Our target is a PemK-like, MazF-like toxin of a type II toxin-antitoxin system.

Its sequence: MTWPNQRLWQPYVGLVAVLPRDYYNERDPHARRPTVVVRVRQTDRACLVMTRTSDPLINHTGDIWHDKDPELLCDRQGWWQPHRVHPVDFGAYDDEDTKPHKRMTGDLLARIIAAYEEFA

Our starting nanobody, numbered sequentially along the chain: QLQLVESGGGLVQAGGSMRLSCAASGTSNIFDMGWHRQAPGKQRELVAKIVGRRTDYDDSVKGRFTISRDNTKNTVYLQMNSLKVEDTAVYYCAAERVYNPDREYWGQGTQVTVSS

Co-folded model of the target and the binder:
């Protein structure tokens, strides 16, 4: 039985964190990337995260452009990638090397979710 | 679009060990992968599952079976130790994609027979 008023923290849609690659894709050529949670699977205690790239030399068709945004831990312009979505367990977000966490809201999040949902 | 191919089944004596493999191919991101089994006359049951970095097991196989992933291949394994006659079944690999997550993909199955 838990203590009164104790609440279990869990990730939510729109959570932004810079994740070391070992949390989502060990074969990623970059050691870490900004990620945003696009779906939460409560019964699996896992979520799905979409990664962001700042590489201007690849094909970005269908990606969601996002300028530099330090409030969302993005230190340069980049593209959210609907074709790069990965499972991450809830416990990952308790680890110090996945902090800090930021909250994305508004039109950017809506566009990201729409793009995720349209990807087959 | 997502294709799963199991291998590694066969005949083994009780107390023995066996390793199953499931190779995934196609253009998809995988949410989870797991092993199910169906013994004669019984319903298919989940045996082991891997989601991201977390593994989960049916109580009947805990401590004896280990699911793992080869990070250089899109392959999961089921290491089965201390096999019992009641582990005899067709073992199926199953996966869900991160897109359209209510659809399950299944392999063809591989027979595991444990003799006493």
């Amino acid at each position: 039985m838990t203590w009164p008023n104790q609440r279990l923290w869990q990730p939510y849609v729109g959570l932004v964190a810079v994740l070391p690659r070992d949390y989502y894709n060990e074969r990623d050529p970059h050691a870490r990337r900004p990620t945003v949670v696009v779906r939460v699977r409560q019964t699996d205690r896992a979520c799905l995260v979409m990664t962001r790239t700042s590489d201007p030399l690849i094909n970005h068709t269908g990606d969601i452009w996002h300028d530099k945004d330090p409030e969302l831990l993005c230190d340069r312009q980049g593209w959210w990638q609907p074709h790069r979505v990965h499972p991450v367990d809830f416990g990952a977000y308790d680890d110090e090397d996945t902090k800090p966490h930021k909250r994305m809201t508004g039109d950017l999040l809506a566009r990201i979710i729409a793009a995720y949902e349209e990807f087959a | 679009q997502l294709q799963l191919v199991e291998s590694g089944g066969g005949l083994v004596q009780a107390g023995g060990s066996m390793r199953l493999s499931c190779a995934a191919s196609g253009t998809s991101n995988i949410f989870d992968m797991g092993w199910h089994r169906q013994a004669p006359g019984k319903q298919r049951e989940l045996v082991a599952k891997i989601v991201g970095r977390r593994t989960d097991y049916d109580d009947s196989v805990k401590g004896r079976f280990t699911i793992s992933r080869d990070n250089t291949k899109n392959t999961v394994y089921l290491q089965m130790n201390s096999l019992k006659v009641e582990d005899t079944a067709v073992y199926y690999c199953a996966a869900e994609r991160v897109y359209n997550p209510d659809r399950e993909y299944w392999g063809q199955g591989t027979q595991v027979t444990v003799s006493s």

All structures and effects on binding here are a prediction model's presumably sensible guesses, and none has been measured.

We begin with N29->R + R54->T. The binder's N29, in CDR1, has no lasting contact with the toxin, while R54, in CDR2, hydrogen-bonds to the backbone of target D44 and R45. The calculation strongly disfavors this design. It cannot place the nanobody reliably, so we have no new contacts to inspect and cannot divide the blame between the changes.

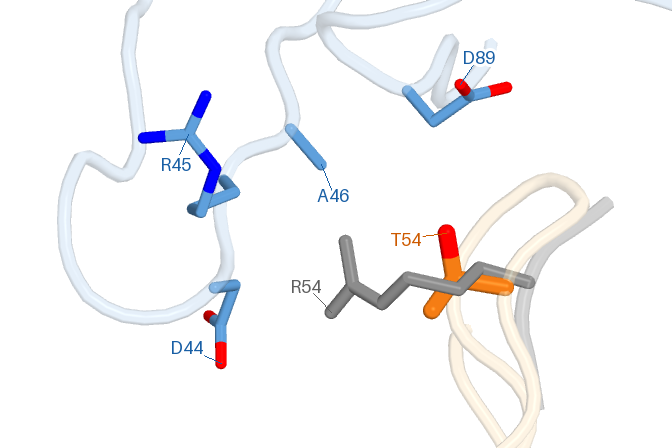
R54->T is laid onto the starting pose near target D44, R45 and D89, with the old side chain gray, the new one orange and target residues blue. Here and below, any dashes link polar atoms that lie close in one sampled model; the text counts only contacts that most of the models share.

Back on the starting sequence, we take R54->S + Y99->A. Besides those backbone bonds from R54, this involves the CDR3 tyrosine, which hydrogen-bonds to the backbone of target P82 and lies against V85, Y116, F119 and A120. The design ranks lower. Again the pose is uncertain. Removing a large ring from a mostly hydrophobic patch could be costly, but the pair does not isolate that effect.

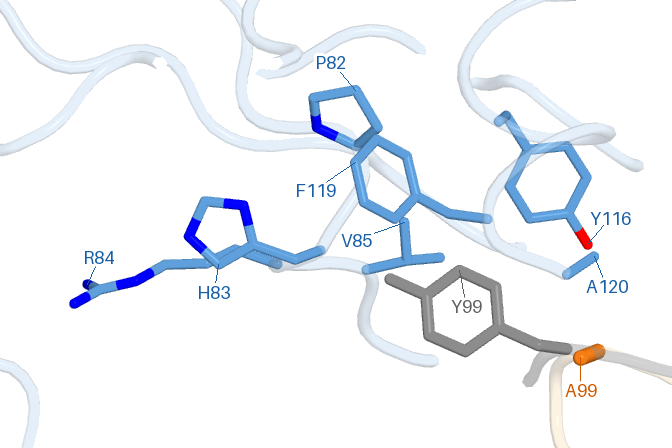
Y99->A is shown among target P82, V85, Y116, F119 and A120.

Now consider R54->V alone, replacing the same arginine that reaches the backbone of target D44 and R45. The modelled interface improves, and this becomes the running best. V54 rests against D89 on a target strand, binder R53 gains a salt bridge to that aspartate, and binder T72 meets target R27. The arginine's hydrogen bonds thus look dispensable, and a compact nonpolar side chain may let CDR2 settle against D89.

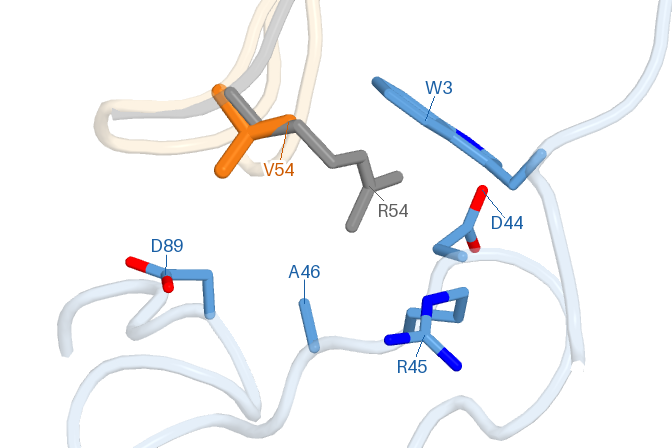
R54->V appears with target D44, R45 and D89.

With V54 in place, we try E104->T, at a CDR3 position with no regular partner on the toxin. The ranking is essentially unchanged, and we keep E104. Threonine finds no partner either. The contact between binder T72 and target R27 disappears, which suggests that it matters little.

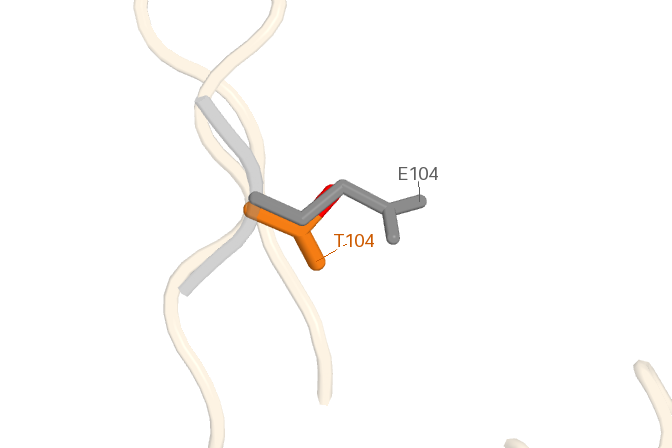
E104->T is shown with no target residue near enough to draw.

What about V54->K, where the valine leans on target D89? This design ranks below the running best. Lysine also lies against D89, but forms no salt bridge despite the opposite charge. Since valine outranks both lysine and arginine, long, flexible, positive side chains seem less suited to this spot.

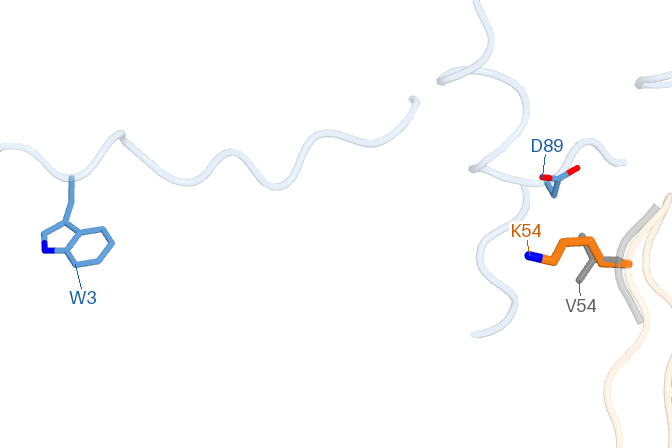
V54->K is drawn beside target W3 and D89.

Nearby in CDR2 we make G52->A, at a glycine that only grazes target P87. The calculation favors the change, and we carry it forward. Alanine fits against P87, V88 and D89 along the target strand, although binder T72 loses touch with target R27. The added methyl probably fills a small gap, and it may also steady the loop.

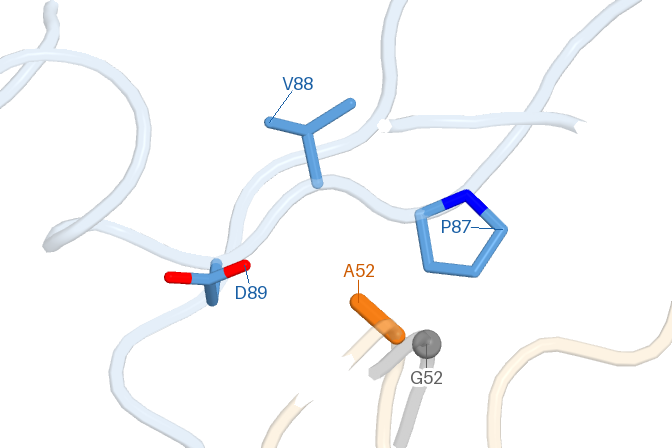
G52->A sits alongside target P87, V88 and D89.

Next comes R103->K, in CDR3, where the arginine makes no persistent contact with the target. The design ranks about level with the running best, so R103 stays. Lysine likewise remains unengaged, as we might expect when a change preserves charge outside the contact surface.

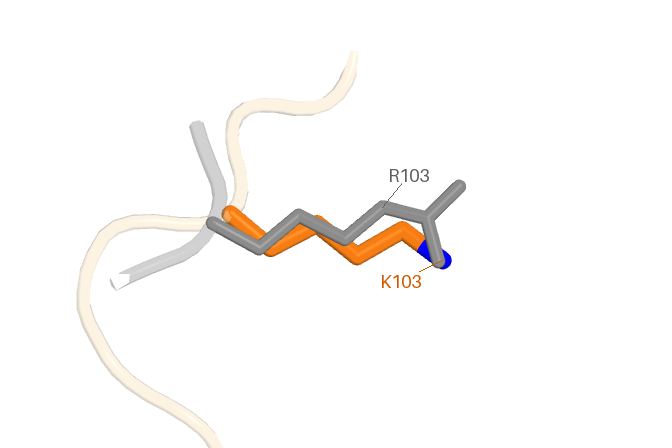
R103->K appears without any target residue in drawing range.

We turn to CDR1 for D32->G. This binder aspartate sits close to another negative charge, target D44. The design ranks higher and takes over as the running best. Glycine itself holds no stable contact, but binder V51 now touches D44, and binder D102 forms a salt bridge with target R39. Relief of charge repulsion is a plausible reason, though perhaps a partial one, since binder E96 now comes near D44.

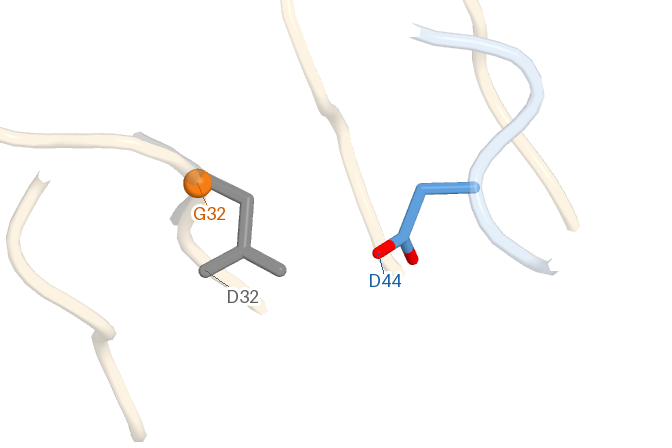
D32->G is shown next to target D44.

On that background we test R53->L. The CDR2 arginine lies against target Y23, D89 and A92, and makes salt bridges with D89 and D95. The modelled interface deteriorates, and we retain arginine. Leucine manages only a glancing contact with D89. This acidic patch apparently calls for both reach and positive charge, and leucine offers neither.

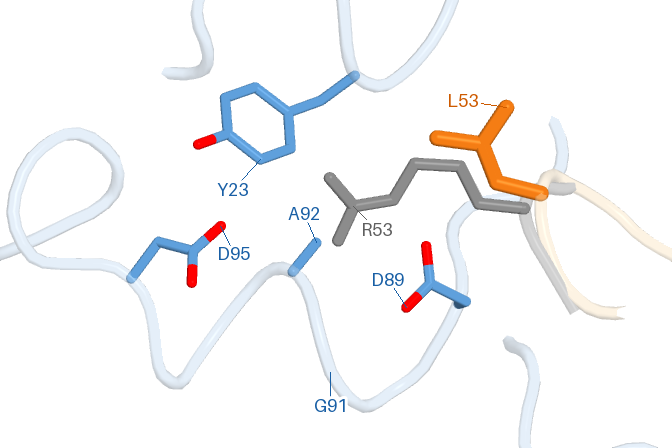
R53->L is drawn with target Y23, D89, A92 and D95.

Now take Y99->F. In the running best, the tyrosine hydrogen-bonds to the backbone of target P82 and H83, with its ring against V85, Y116, F119 and A120. The calculation has no real preference, and Y99 remains. Phenylalanine gives up the hydrogen bonds but still contacts H83, V85, Y116 and F119, so the ring seems to matter more than the hydroxyl.

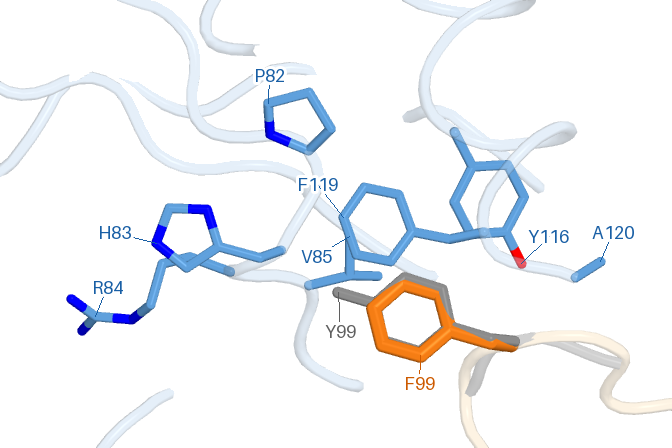
Y99->F is seen among target P82, H83, V85, Y116 and F119.

With Y99->R, we replace the same tyrosine, lodged between the target's P82 loop and the patch around Y116. This change is disfavored. Arginine keeps a hydrogen bond to the P82 backbone and touches F119 and A120, but loses V85 and Y116. A flexible, charged chain presumably covers this hydrophobic surface less well than an aromatic ring.

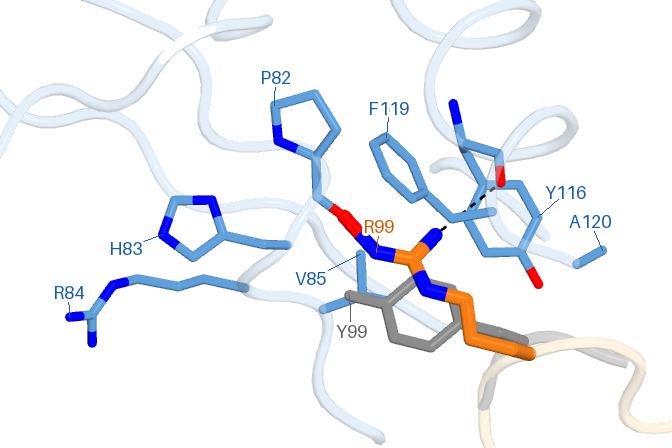
Y99->R is pictured with target P82, V85, Y116, F119 and A120.

Y99->L puts a branched hydrocarbon in place of that ring and its bonds to the target backbone. The design ranks far lower, so tyrosine stays. Leucine reaches only target Y116 and F119. Hydrophobicity alone appears insufficient: the two residues that do well here are both aromatic, and both span the surface from V85 to F119.

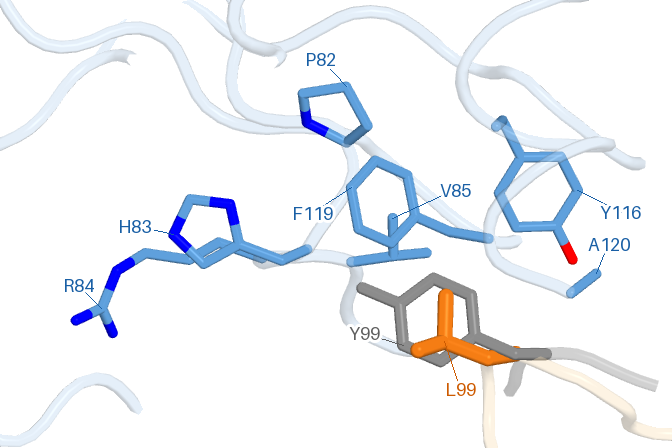
Y99->L is shown facing target V85, Y116 and F119.

In CDR2, K49->Y replaces a lysine that forms a salt bridge with target D44. The calculation disfavors it, and we keep K49. Tyrosine contacts target W3 instead, and binder V51 also loses its hold on D44. The new aromatic contact probably cannot make up for what is lost around the aspartate.

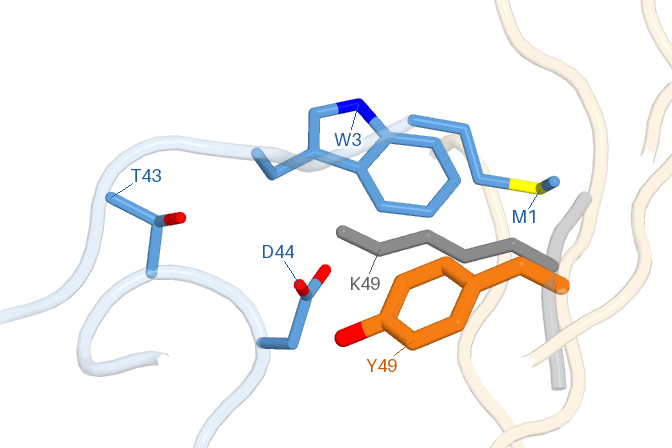
K49->Y appears near target W3, T43 and D44.

Then we have A52->M, at the alanine nestled against target P87, V88 and D89. This ranks lower and is set aside. Methionine touches only P87, while binder R53 loses its packing against target Y23 and D89, and binder V54 comes away from D89. The space seems to have room for a methyl, with a longer chain pushing the loop outward.

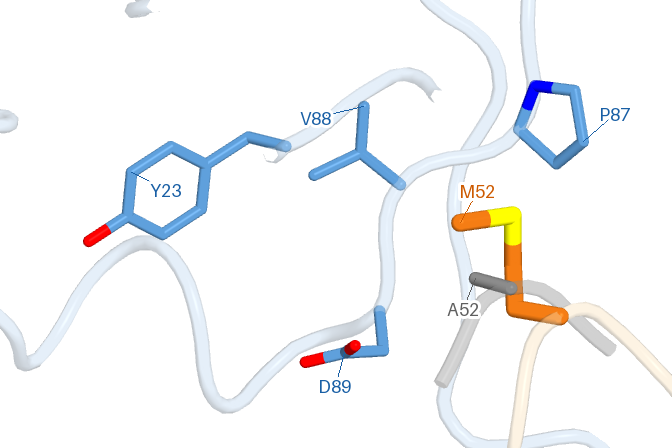
A52->M is drawn with target Y23, P87, V88 and D89.

In CDR1, F31->E changes a ring that lies across target R41, D44, A46, L48 and P87. The modelled interface deteriorates sharply, so F31 stays. Glutamate keeps only the packing with L48 and brings a negative charge near D44. Binder P101 gains contacts with target R41 and L48, and binder D102 pairs with R41, but lost nonpolar coverage and added repulsion likely outweigh those gains.

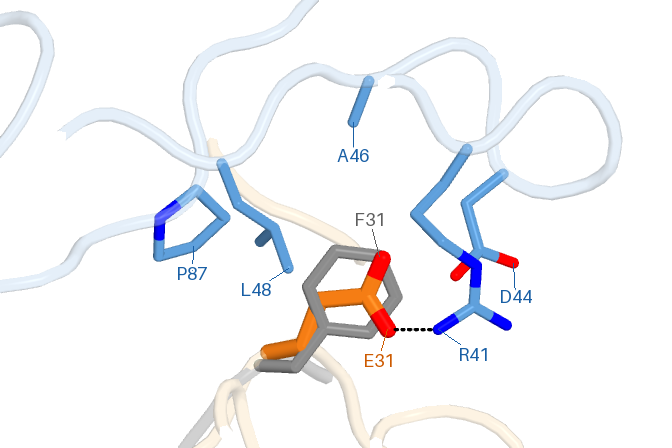
F31->E is surrounded by target R41, D44, A46, L48 and P87.

Now consider D56->R + E104->T. The binder's D56, in CDR2, just brushes target R45, and E104 has no consistent contact. The calculation favors this design, making it the running best. R56 hydrogen-bonds to the backbone of target T43 and forms a salt bridge with D44, although binder K49 now sits near the like charge of target R41. T104 remains unengaged, and that change made little difference alone on an earlier background, so R56 is the likelier source of the gain.

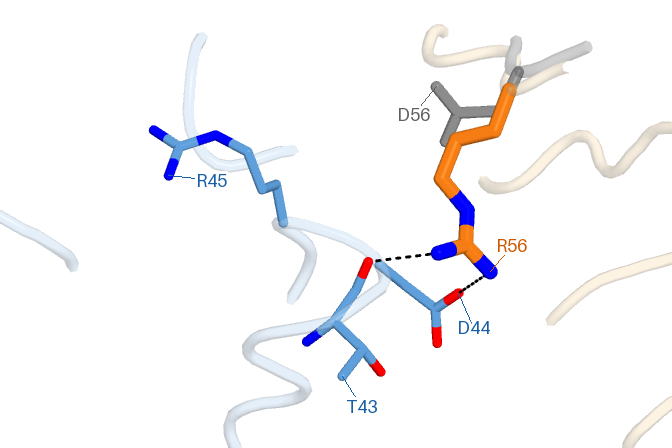
D56->R is shown beside target T43, D44 and R45.

That design is our overall best. It carries D32->G + G52->A + R54->V + D56->R + E104->T, ranks far higher than the start, and has a confidently predicted interface.

Its sequence: QLQLVESGGGLVQAGGSMRLSCAASGTSNIFGMGWHRQAPGKQRELVAKIVARVTRYDDSVKGRFTISRDNTKNTVYLQMNSLKVEDTAVYYCAAERVYNPDRTYWGQGTQVTVSS

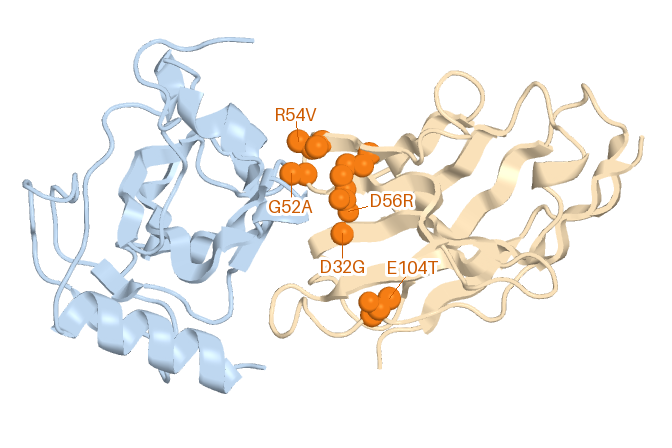
The whole complex has the target in pale blue and the binder in pale orange, with side chains that differ from the start as orange spheres.

So what does this toxin want from a binder? The predictions favor two aromatic anchors: F31 over the target surface around A46, L48 and P87, and tyrosine or phenylalanine at binder position 99 against target V85, Y116 and F119. They favor positive side chains at the acidic sites, with binder K49 and R56 meeting target D44, and binder R53 reaching target D89 and D95. Along the target strand from P87 to D89, they prefer compact nonpolar residues, alanine at binder position 52 and valine at 54. Binder E96 and D102 pair with target R41 and R39, and binder V51, V98 and P101 add packing, though none of these designs tests those positions.

For predicted binding, the things to avoid are acidic residues at binder positions 31, 32 and probably 56, all near target D44, as well as bulk at 52, a long positive chain at 54, loss of the charge at 49 or 53, and loss of the ring at 99.